# Designing a minibinder against YxaF

The target is the putative HTH-type transcriptional regulator YxaF, from bacteria.

Target sequence: MVSTISAARERVQATAERLFAERGYKAVTLRDIAQELGIRQASLYYHFPGGKEELYVTVTERGLQAHREGLEQAIAGAGDSLEASLRAILNWLATHAPVDVGRMLLADLPAISEEPRKRLTGLLVECLIQPIEQMLKAAQERREARPVDPRFAALAILSLAEVLHAHARLSGKEASELVEAALPMLLDGLRA

Starting binder sequence: SKEKKRRLKKDAASMFKHIDNYPISEDDKKIFREYIDFMKRYFEGDEEDEEFLDALDELEELLN

Structure prediction before any mutation:
């Protein structure tokens, strides 16, 4: 039987992860998290004595690793096809917790201590940028993609995915529908 | 120092758990109140610790 304390810690992490992803580090308070969970703010310090920063670092590492796994599986399942790989990547990103890379680099990560900031910056590159970059490099080696800078293209794809996620939320349309609408434009820019 | 603050918060975690989850004897209330007062003085004056100080105030109310 799972202990009540272990289950409570998991509820805290899940709620915090969603709120940080939606609003950014600075806009979320421990009071906001406690109120949504119906617990005392002090209970958060039992689970996370380091407070908001410890909680943010813990859930952000978890979220980045989950994105790495999802992206790697999506790319592996697509085989040696640029179109299938891009479709799978965009669908994964558009249907999972949004990652605002610009906000993270320019606002969230600068607001935390240097050591976790460096670690999370490395994870952001490893978990989000590198899988897409490596897929693009492989497509270039197959001569399926034109010789654009693969890191810059990966960042552009991540930015597009964020826009698609936001658009789906604002419009009520299915994320896959928006991916299919955007995919031809992206392919025309990338294909050899 | 930040390392000392982190250690103090970690050492206090079992007190937070006790106050939050269990009935507290009058003798234990005195002990917990004194420790909360010490921590308030240690952490006051730094903006980054405001949320921790708020949590201490919340626990202190439970001891009344």
């Amino acid at each position: 039987m799972v202990s009540t304390i272990s289950a409570a810690r998991e509820r805290v992490q899940a709620t915090a992860e969603r709120l940080f992803a939606e609003r950014g580090y600075k806009a979320v308070t421990l009071r906001d998290i406690a109120q949504e969970l119906g617990i005392r703010q002090a209970s958060l310090y039992y689970h996370f004595p380091g407070g908001k920063e410890e909680l943010y670092v813990t859930v952000t590492e978890r979220g980045l690793q989950a994105h790495r796994e999802g992206l790697e599986q999506a790319i592996a399942g697509a085989g040696d096809s640029l179109e299938a790989s891009l479709r799978a990547i965009l669908n994964w990103l558009a249907t999972h917790a949004p990652v605002d890379v610009g906000r993270m680099l320019l606002a969230d990560l600068p607001a935390i201590s240097e050591e976790p900031r460096k670690r999370l910056t490395g994870l952001l590159v490893e978990c989000l940028i590198q899988p897409i970059e490596q897929m693009l490099k492989a497509a270039q080696e197959r001569r399926e993609a034109r010789p654009v800078d693969p890191r810059f293209a990966a960042l552009a794809i991540l930015s597009l995915a964020e826009v698609l996620h936001a658009h789906a939320r604002l419009s009520g349309k299915e994320a896959s529908e928006l991916v299919e609408a955007a995919l031809p434009m992206l392919l025309d820019g990338l294909r050899a | 120092s930040k390392e000392k603050k982190r250690r103090l918060k970690k050492d206090a975690a079992s007190m937070f758990k006790h106050i939050d989850n269990y009935p507290i004897s009058e003798d234990d209330k005195k002990i917990f109140r004194e420790y909360i007062d010490f921590m308030k003085r240690y952490f006051e004056g730094d903006e980054e610790d405001e949320e921790f100080l708020d949590a201490l105030d919340e626990l202190e109310e439970l001891l009344n």

All structures and binding effects here are model predictions, and none is an experimental finding.

## 1. D54E

Versus the starting sequence, the D54E variant is probably the stronger binder. D54, on the binder's third helix, forms a salt bridge with target R31. Glutamate keeps that bridge and adds a hydrogen bond to target Q41, presumably because the extra methylene brings both partners within reach. This design becomes the parent sequence.

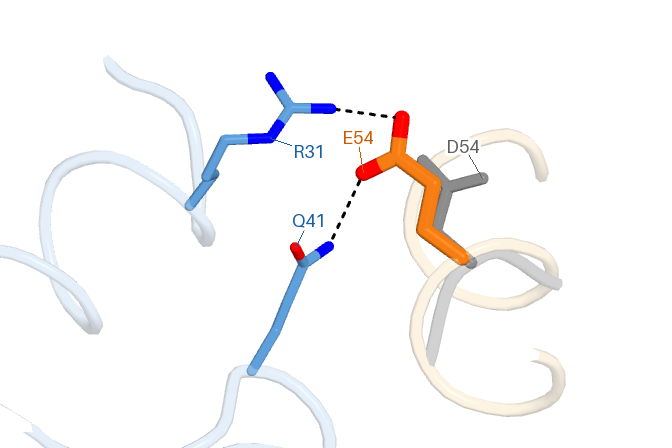
D54E beside target R31 and Q41, with the old side chain in gray, the new one in orange and target residues in blue. Each close-up shows one of several predicted models, with close polar atoms joined by dashes; the text follows the consensus of the predictions, so the two can differ.

## 2. A55V

The model suggests that A55V leaves affinity for the target lower than before. The methyl of A55, also on helix 3, sits against target A42 and Y45. With valine there is no reliable placement of the binder, so I can only infer that the site is too tight for a branched side chain. Alanine stays.

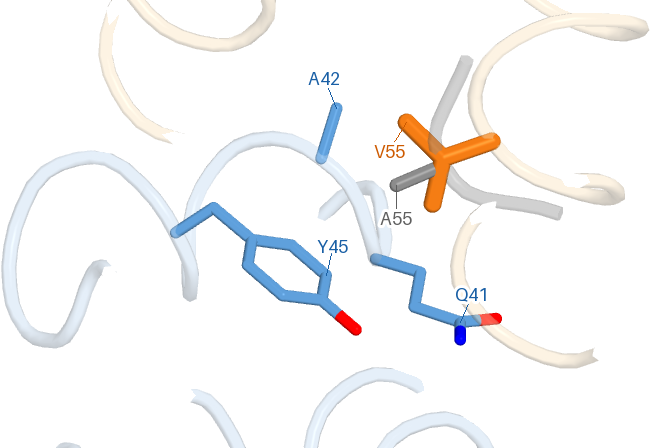
A55V with target Q41, A42 and Y45.

## 3. D20E/E51D

In the predictions, D20E/E51D appears to compromise binding. D20, on helix 1, has a salt bridge to target R40 and a hydrogen bond to S43, whereas E20 holds no lasting contact. On helix 3, D51 retains the glutamate's grip on target L30, including the hydrogen bond to its backbone, but loses T29 and Q41. Both charges are conserved, which points to side-chain length, though either substitution could be responsible. Neither is kept.

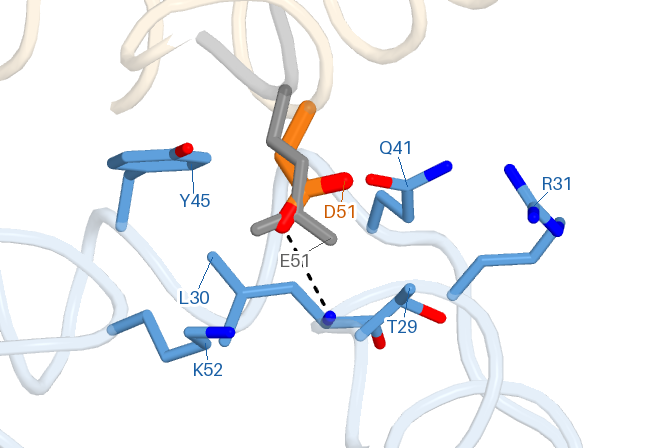
E51D with target T29, L30, R31, Q41, Y45 and K52.

## 4. R6Y/K17F

The sequence containing R6Y/K17F is predicted to bind the target more tightly. Both positions lie on helix 1. R6 has no stable partner, but Y6 lies against the target's P49–G50 loop and hydrogen-bonds to the target's own E54. K17 touches target I5 and Y46, and F17 keeps only Y46. Binder K10 also settles against P49.

Aromatic rings suit proline and tyrosine surfaces and have less flexibility to lose than arginine or lysine, so either substitution may help. Both enter the parent sequence.

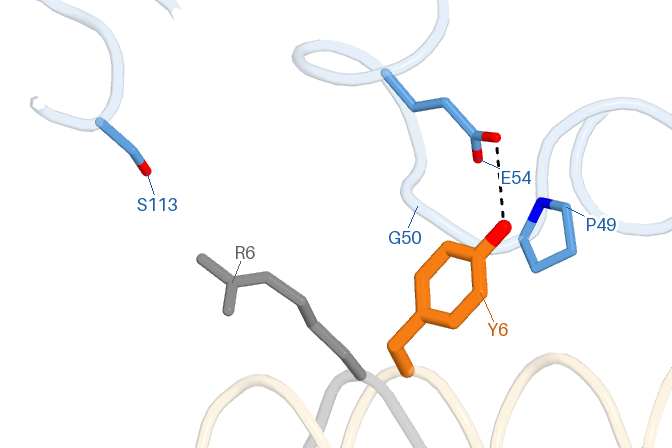
R6Y with target P49, G50, E54 and S113.

## 5. K2D/F17N

If the binder undergoes K2D/F17N, its complex with the target is expected to form less readily. K2, at the start of helix 1, hydrogen-bonds to target S113, and F17 rests against target Y46. Neither of the short, polar replacements maintains a contact. Either loss could account for the result, and the parent sequence stands.

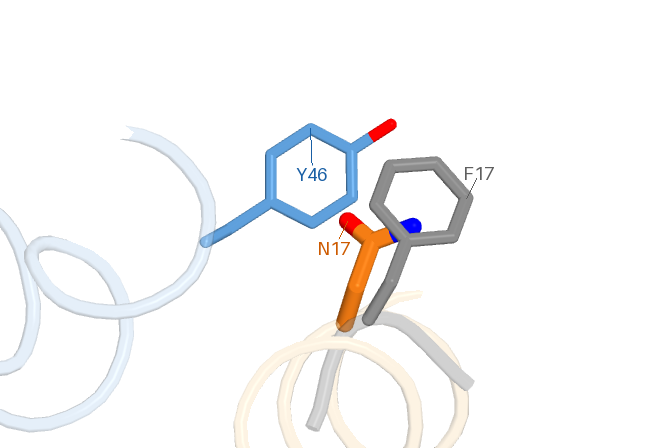
F17N beside target Y46.

## 6. F16Y

If F16Y is tested, the model expects it to come out behind the parent sequence. On helix 1, F16 leans on target Y45, while Y16 lies over R40, A42 and S43. Binder K9 and A13 take up contact with Y45, but the salt bridge from binder D20 to R40 goes. The new hydroxyl finds no hydrogen bond to the target, so it may be costly to bury. Phenylalanine stays.

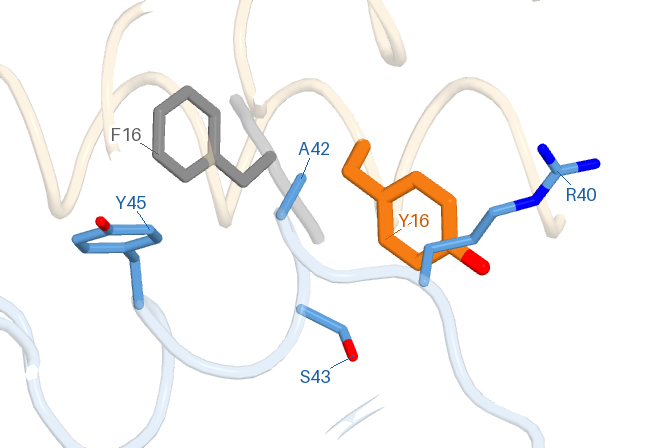
F16Y with target R40, A42, S43 and Y45.

## 7. K9Q

Versus the parent sequence, the K9Q variant is probably the weaker binder. K9, on helix 1, lies against target P49, while Q9 only grazes P49 and Y45. Binder A13 meets Y45, F16 trades Y45 for S43, and the D20 salt bridge is lost. In this setting glutamine seems to give up the lysine's packing without securing a replacement. It is not carried forward.

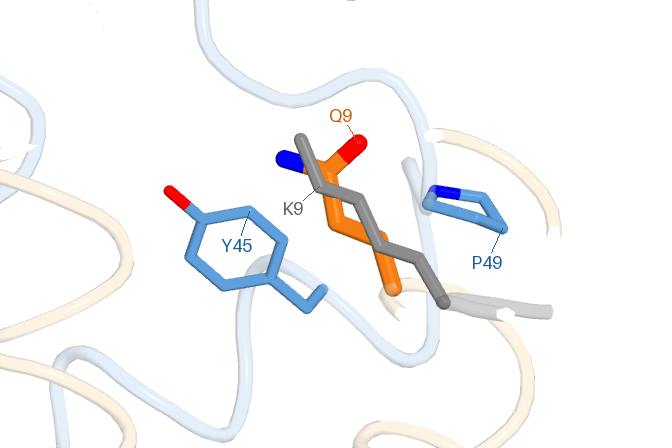
K9Q with target Y45 and P49.

## 8. D20E/E58P

The model suggests that D20E/E58P leaves affinity far lower than before. E20 keeps the salt bridge to target R40 this time, though not the bond to S43. On helix 3, E58 lies along target R40 and Q41 and hydrogen-bonds to the backbone of Q41 and A42, where a carboxylate is well placed to cap the start of a helix. P58 merely brushes R40, and binder F17 and E54 lose their links to Y46 and Q41, respectively.

Proline cannot supply that cap and tends to distort its own helix. I suspect it most, although it is not tested alone. The pair is dropped.

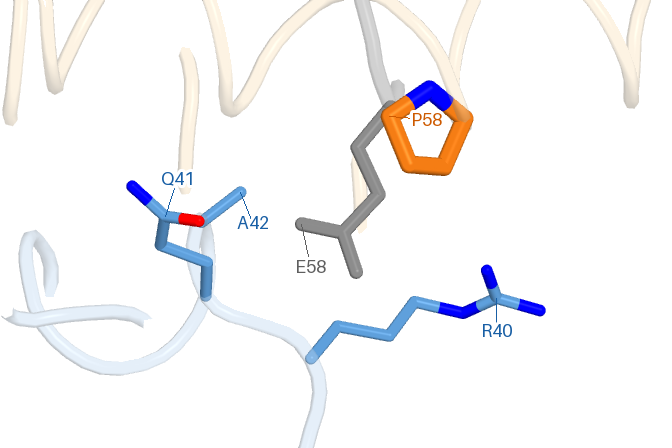
E58P with target R40, Q41 and A42.

## 9. E54R

E54R appears to compromise predicted binding severely. Binder E54 pairs with target R31 and Q41, and with arginine in its place the model cannot settle on a complex. The likely reason is that a positive charge now faces R31, turning attraction into repulsion. Glutamate stays.

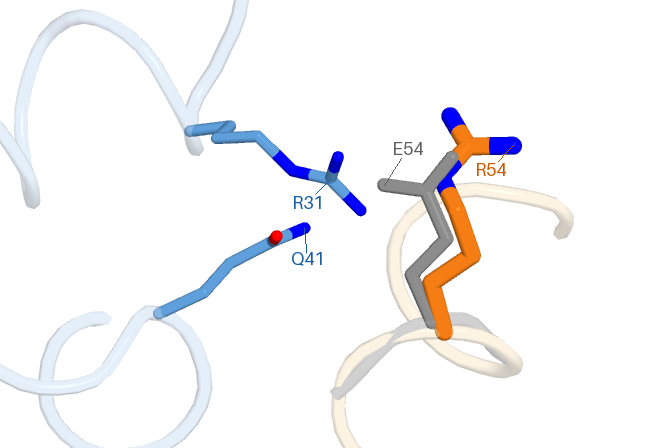
E54R with target R31 and Q41.

## 10. A55R

The sequence containing A55R is predicted to bind much more loosely than the parent sequence. A long, charged side chain replaces the methyl tucked against target A42 and Y45, and no trustworthy binding mode emerges. As with valine, lack of room is a reasonable inference. Alanine is retained.

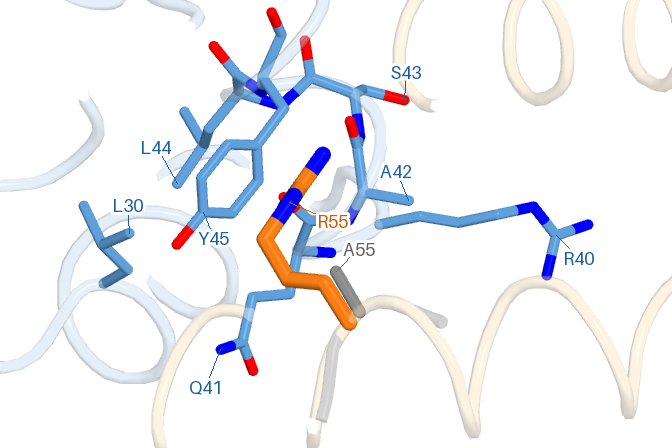
A55R laid onto the earlier design's pose, with target L30 and R40 through Y45.

## 11. F17I

With F17I, the complex is expected to form less readily. Isoleucine still touches target Y46, as phenylalanine does, but the neighbors rearrange. Binder F16 moves from Y45 to R40, K9 and A13 reach Y45, and on helix 3, E58 loses its packing with Q41 and L59 its contact with A42. A flat ring may suit Y46 better than a branched chain, although the contacts alone do not establish this. F17 stays.

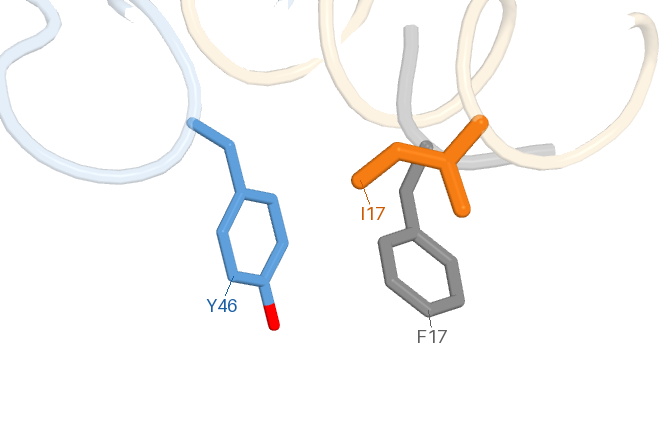
F17I beside target Y46.

## 12. A13S/E58H

If A13S/E58H is tested, the model expects it to fall far behind the parent sequence. On helix 1, S13 touches target Y46 just as alanine does. H58, however, only skims target Q41 and loses the glutamate's hydrogen bonds to the Q41 and A42 backbone. That echoes the proline design, though a cost from serine cannot be excluded. Neither substitution is kept.

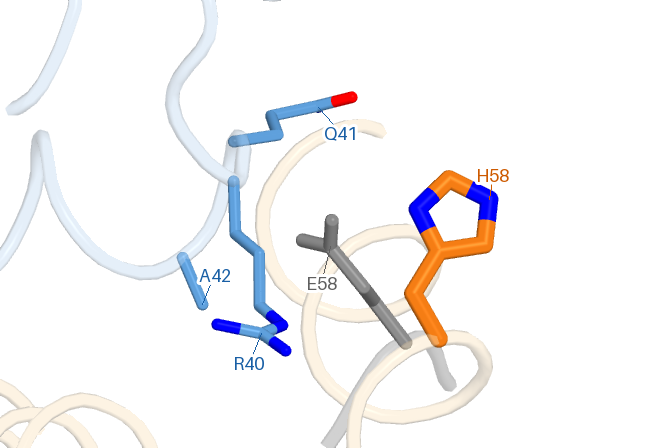
E58H with target R40, Q41 and A42.

## 13. E54A

Versus the parent sequence, the E54A variant is probably the weaker binder. Alanine hardly reaches target R31 or Q41, so the salt bridge and hydrogen bond vanish, and binder E58 loses its packing against Q41. The penalty is milder than with arginine, as expected if removing an attraction costs less than reversing it. E54 remains.

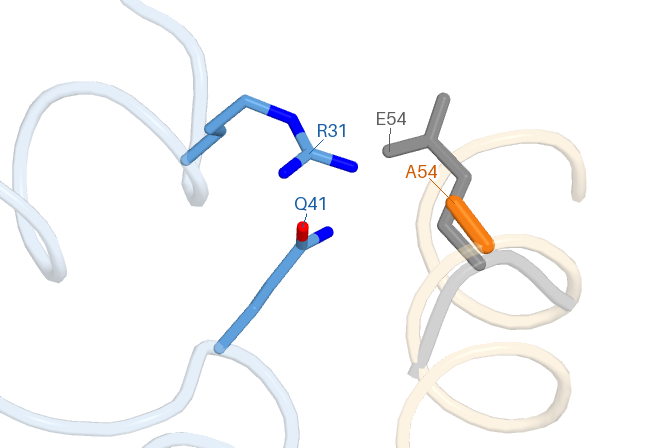
E54A with target R31 and Q41.

## 14. F32L/A55E

The model suggests that F32L/A55E leaves affinity much lower than before, and it offers no dependable arrangement of the complex. F32, on helix 2, has no regular target contact, though changing it could affect the binder's fold. E55 brings bulk and charge to alanine's spot against target A42 and Y45. The valine and arginine designs make position 55 the likelier cause, without clearing F32L. Both are discarded.

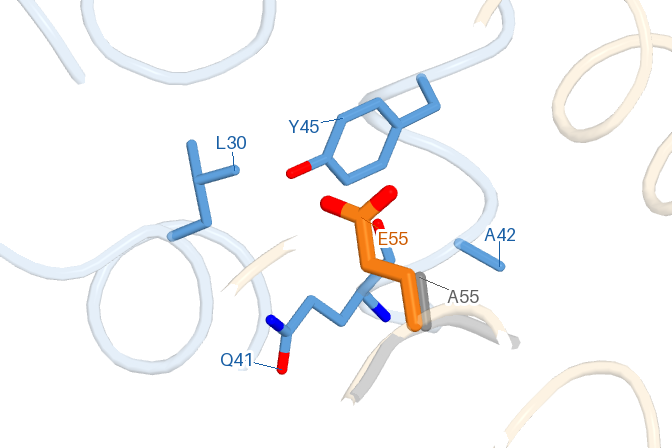
A55E laid onto the earlier design's pose, with target L30, Q41, A42 and Y45.

## 15. K9A/K10Y

In the predictions, K9A/K10Y appears to compromise binding heavily. Both helix 1 lysines rest against target P49 in the parent sequence, and the variant cannot be placed with confidence. Alanine may be too short, or tyrosine too bulky, but there are no contacts to decide between these. The parent sequence is unchanged.

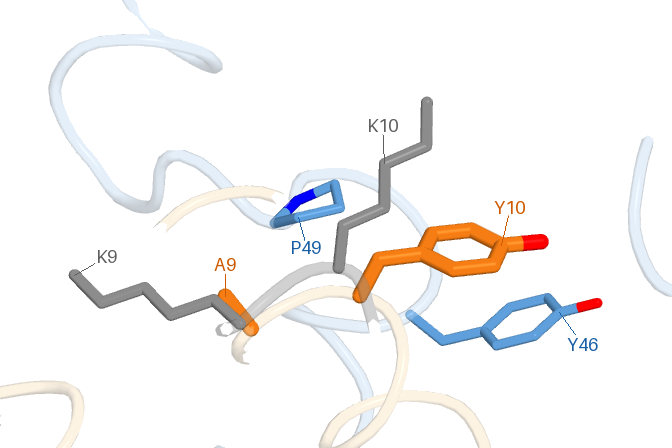
K9A/K10Y with target Y46 and P49.

## 16. K9Q/A13G

The sequence containing K9Q/A13G is predicted to bind far more tightly. Where K9 touches target P49, Q9 now lies against Y45 and hydrogen-bonds to the P49 backbone. A13 contacts target Y46, while G13 only lightly meets A42, Y45 and Y46. Binder F16 shifts from Y45 to R40, A42 and S43. The D20 salt bridge and the bond from Y6 to target E54 are both lost, so neither seems essential.

K9Q alone is unfavorable in the same parent sequence, so glycine makes the difference in this pairing. Removing the methyl plausibly lets helix 1 sit closer and brings the glutamine into hydrogen-bonding range. A13G is not tested alone, so its effect beside K9 is unknown. Both substitutions are kept.

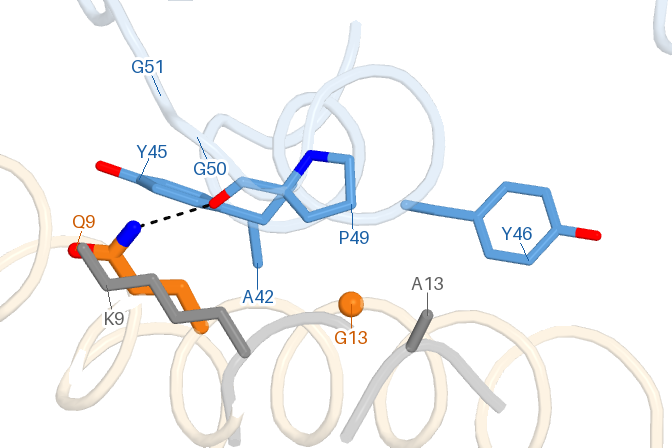
K9Q/A13G with target A42, Y45, Y46, P49, G50 and G51.

## What the target wants from a binder

The best design overall carries R6Y/K9Q/A13G/K17F/D54E. It has a confidently modelled interface and is predicted to bind far better than the starting sequence.

Final binder sequence: SKEKKYRLQKDAGSMFFHIDNYPISEDDKKIFREYIDFMKRYFEGDEEDEEFLEALDELEELLN

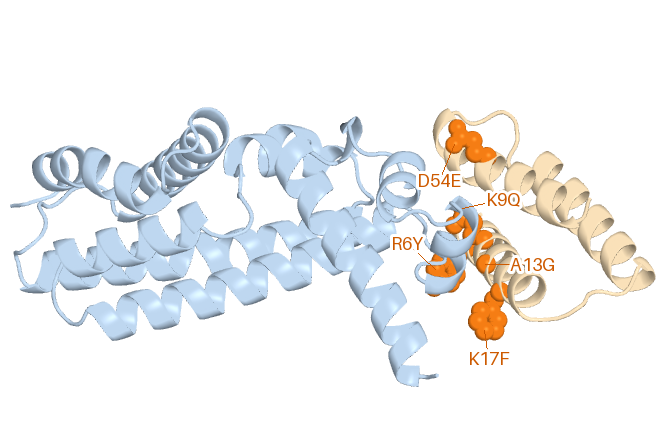
The whole final complex, with the target in pale blue, the binder in pale orange and side chains that differ from the start as orange spheres.

On binder helix 3, the predictions favor glutamates around a very small residue. E54 reaches both target R31 and Q41, E58 caps the backbone at Q41 and A42, and E51 bonds to the L30 backbone. Position 55 favors alanine against target A42 and Y45. Binder F52, L59 and L62 touch Y45, A42 and R40, respectively, but are never varied.

On helix 1, they favor aromatic rings: Y6 over the target's P49–G50 loop alongside binder K10, F16 over R40, A42 and S43, and F17 against Y46. Glutamine at position 9, bonding to the P49 backbone, is favored when glycine occupies position 13.

The predictions argue most strongly against enlarging position 55, putting a positive charge at 54, or giving up E58, though that last evidence comes only from paired substitutions. They also disfavor a short side chain at 54, tyrosine at 16, isoleucine at 17, replacing both lysines with K9A/K10Y, and Q9 while A13 remains.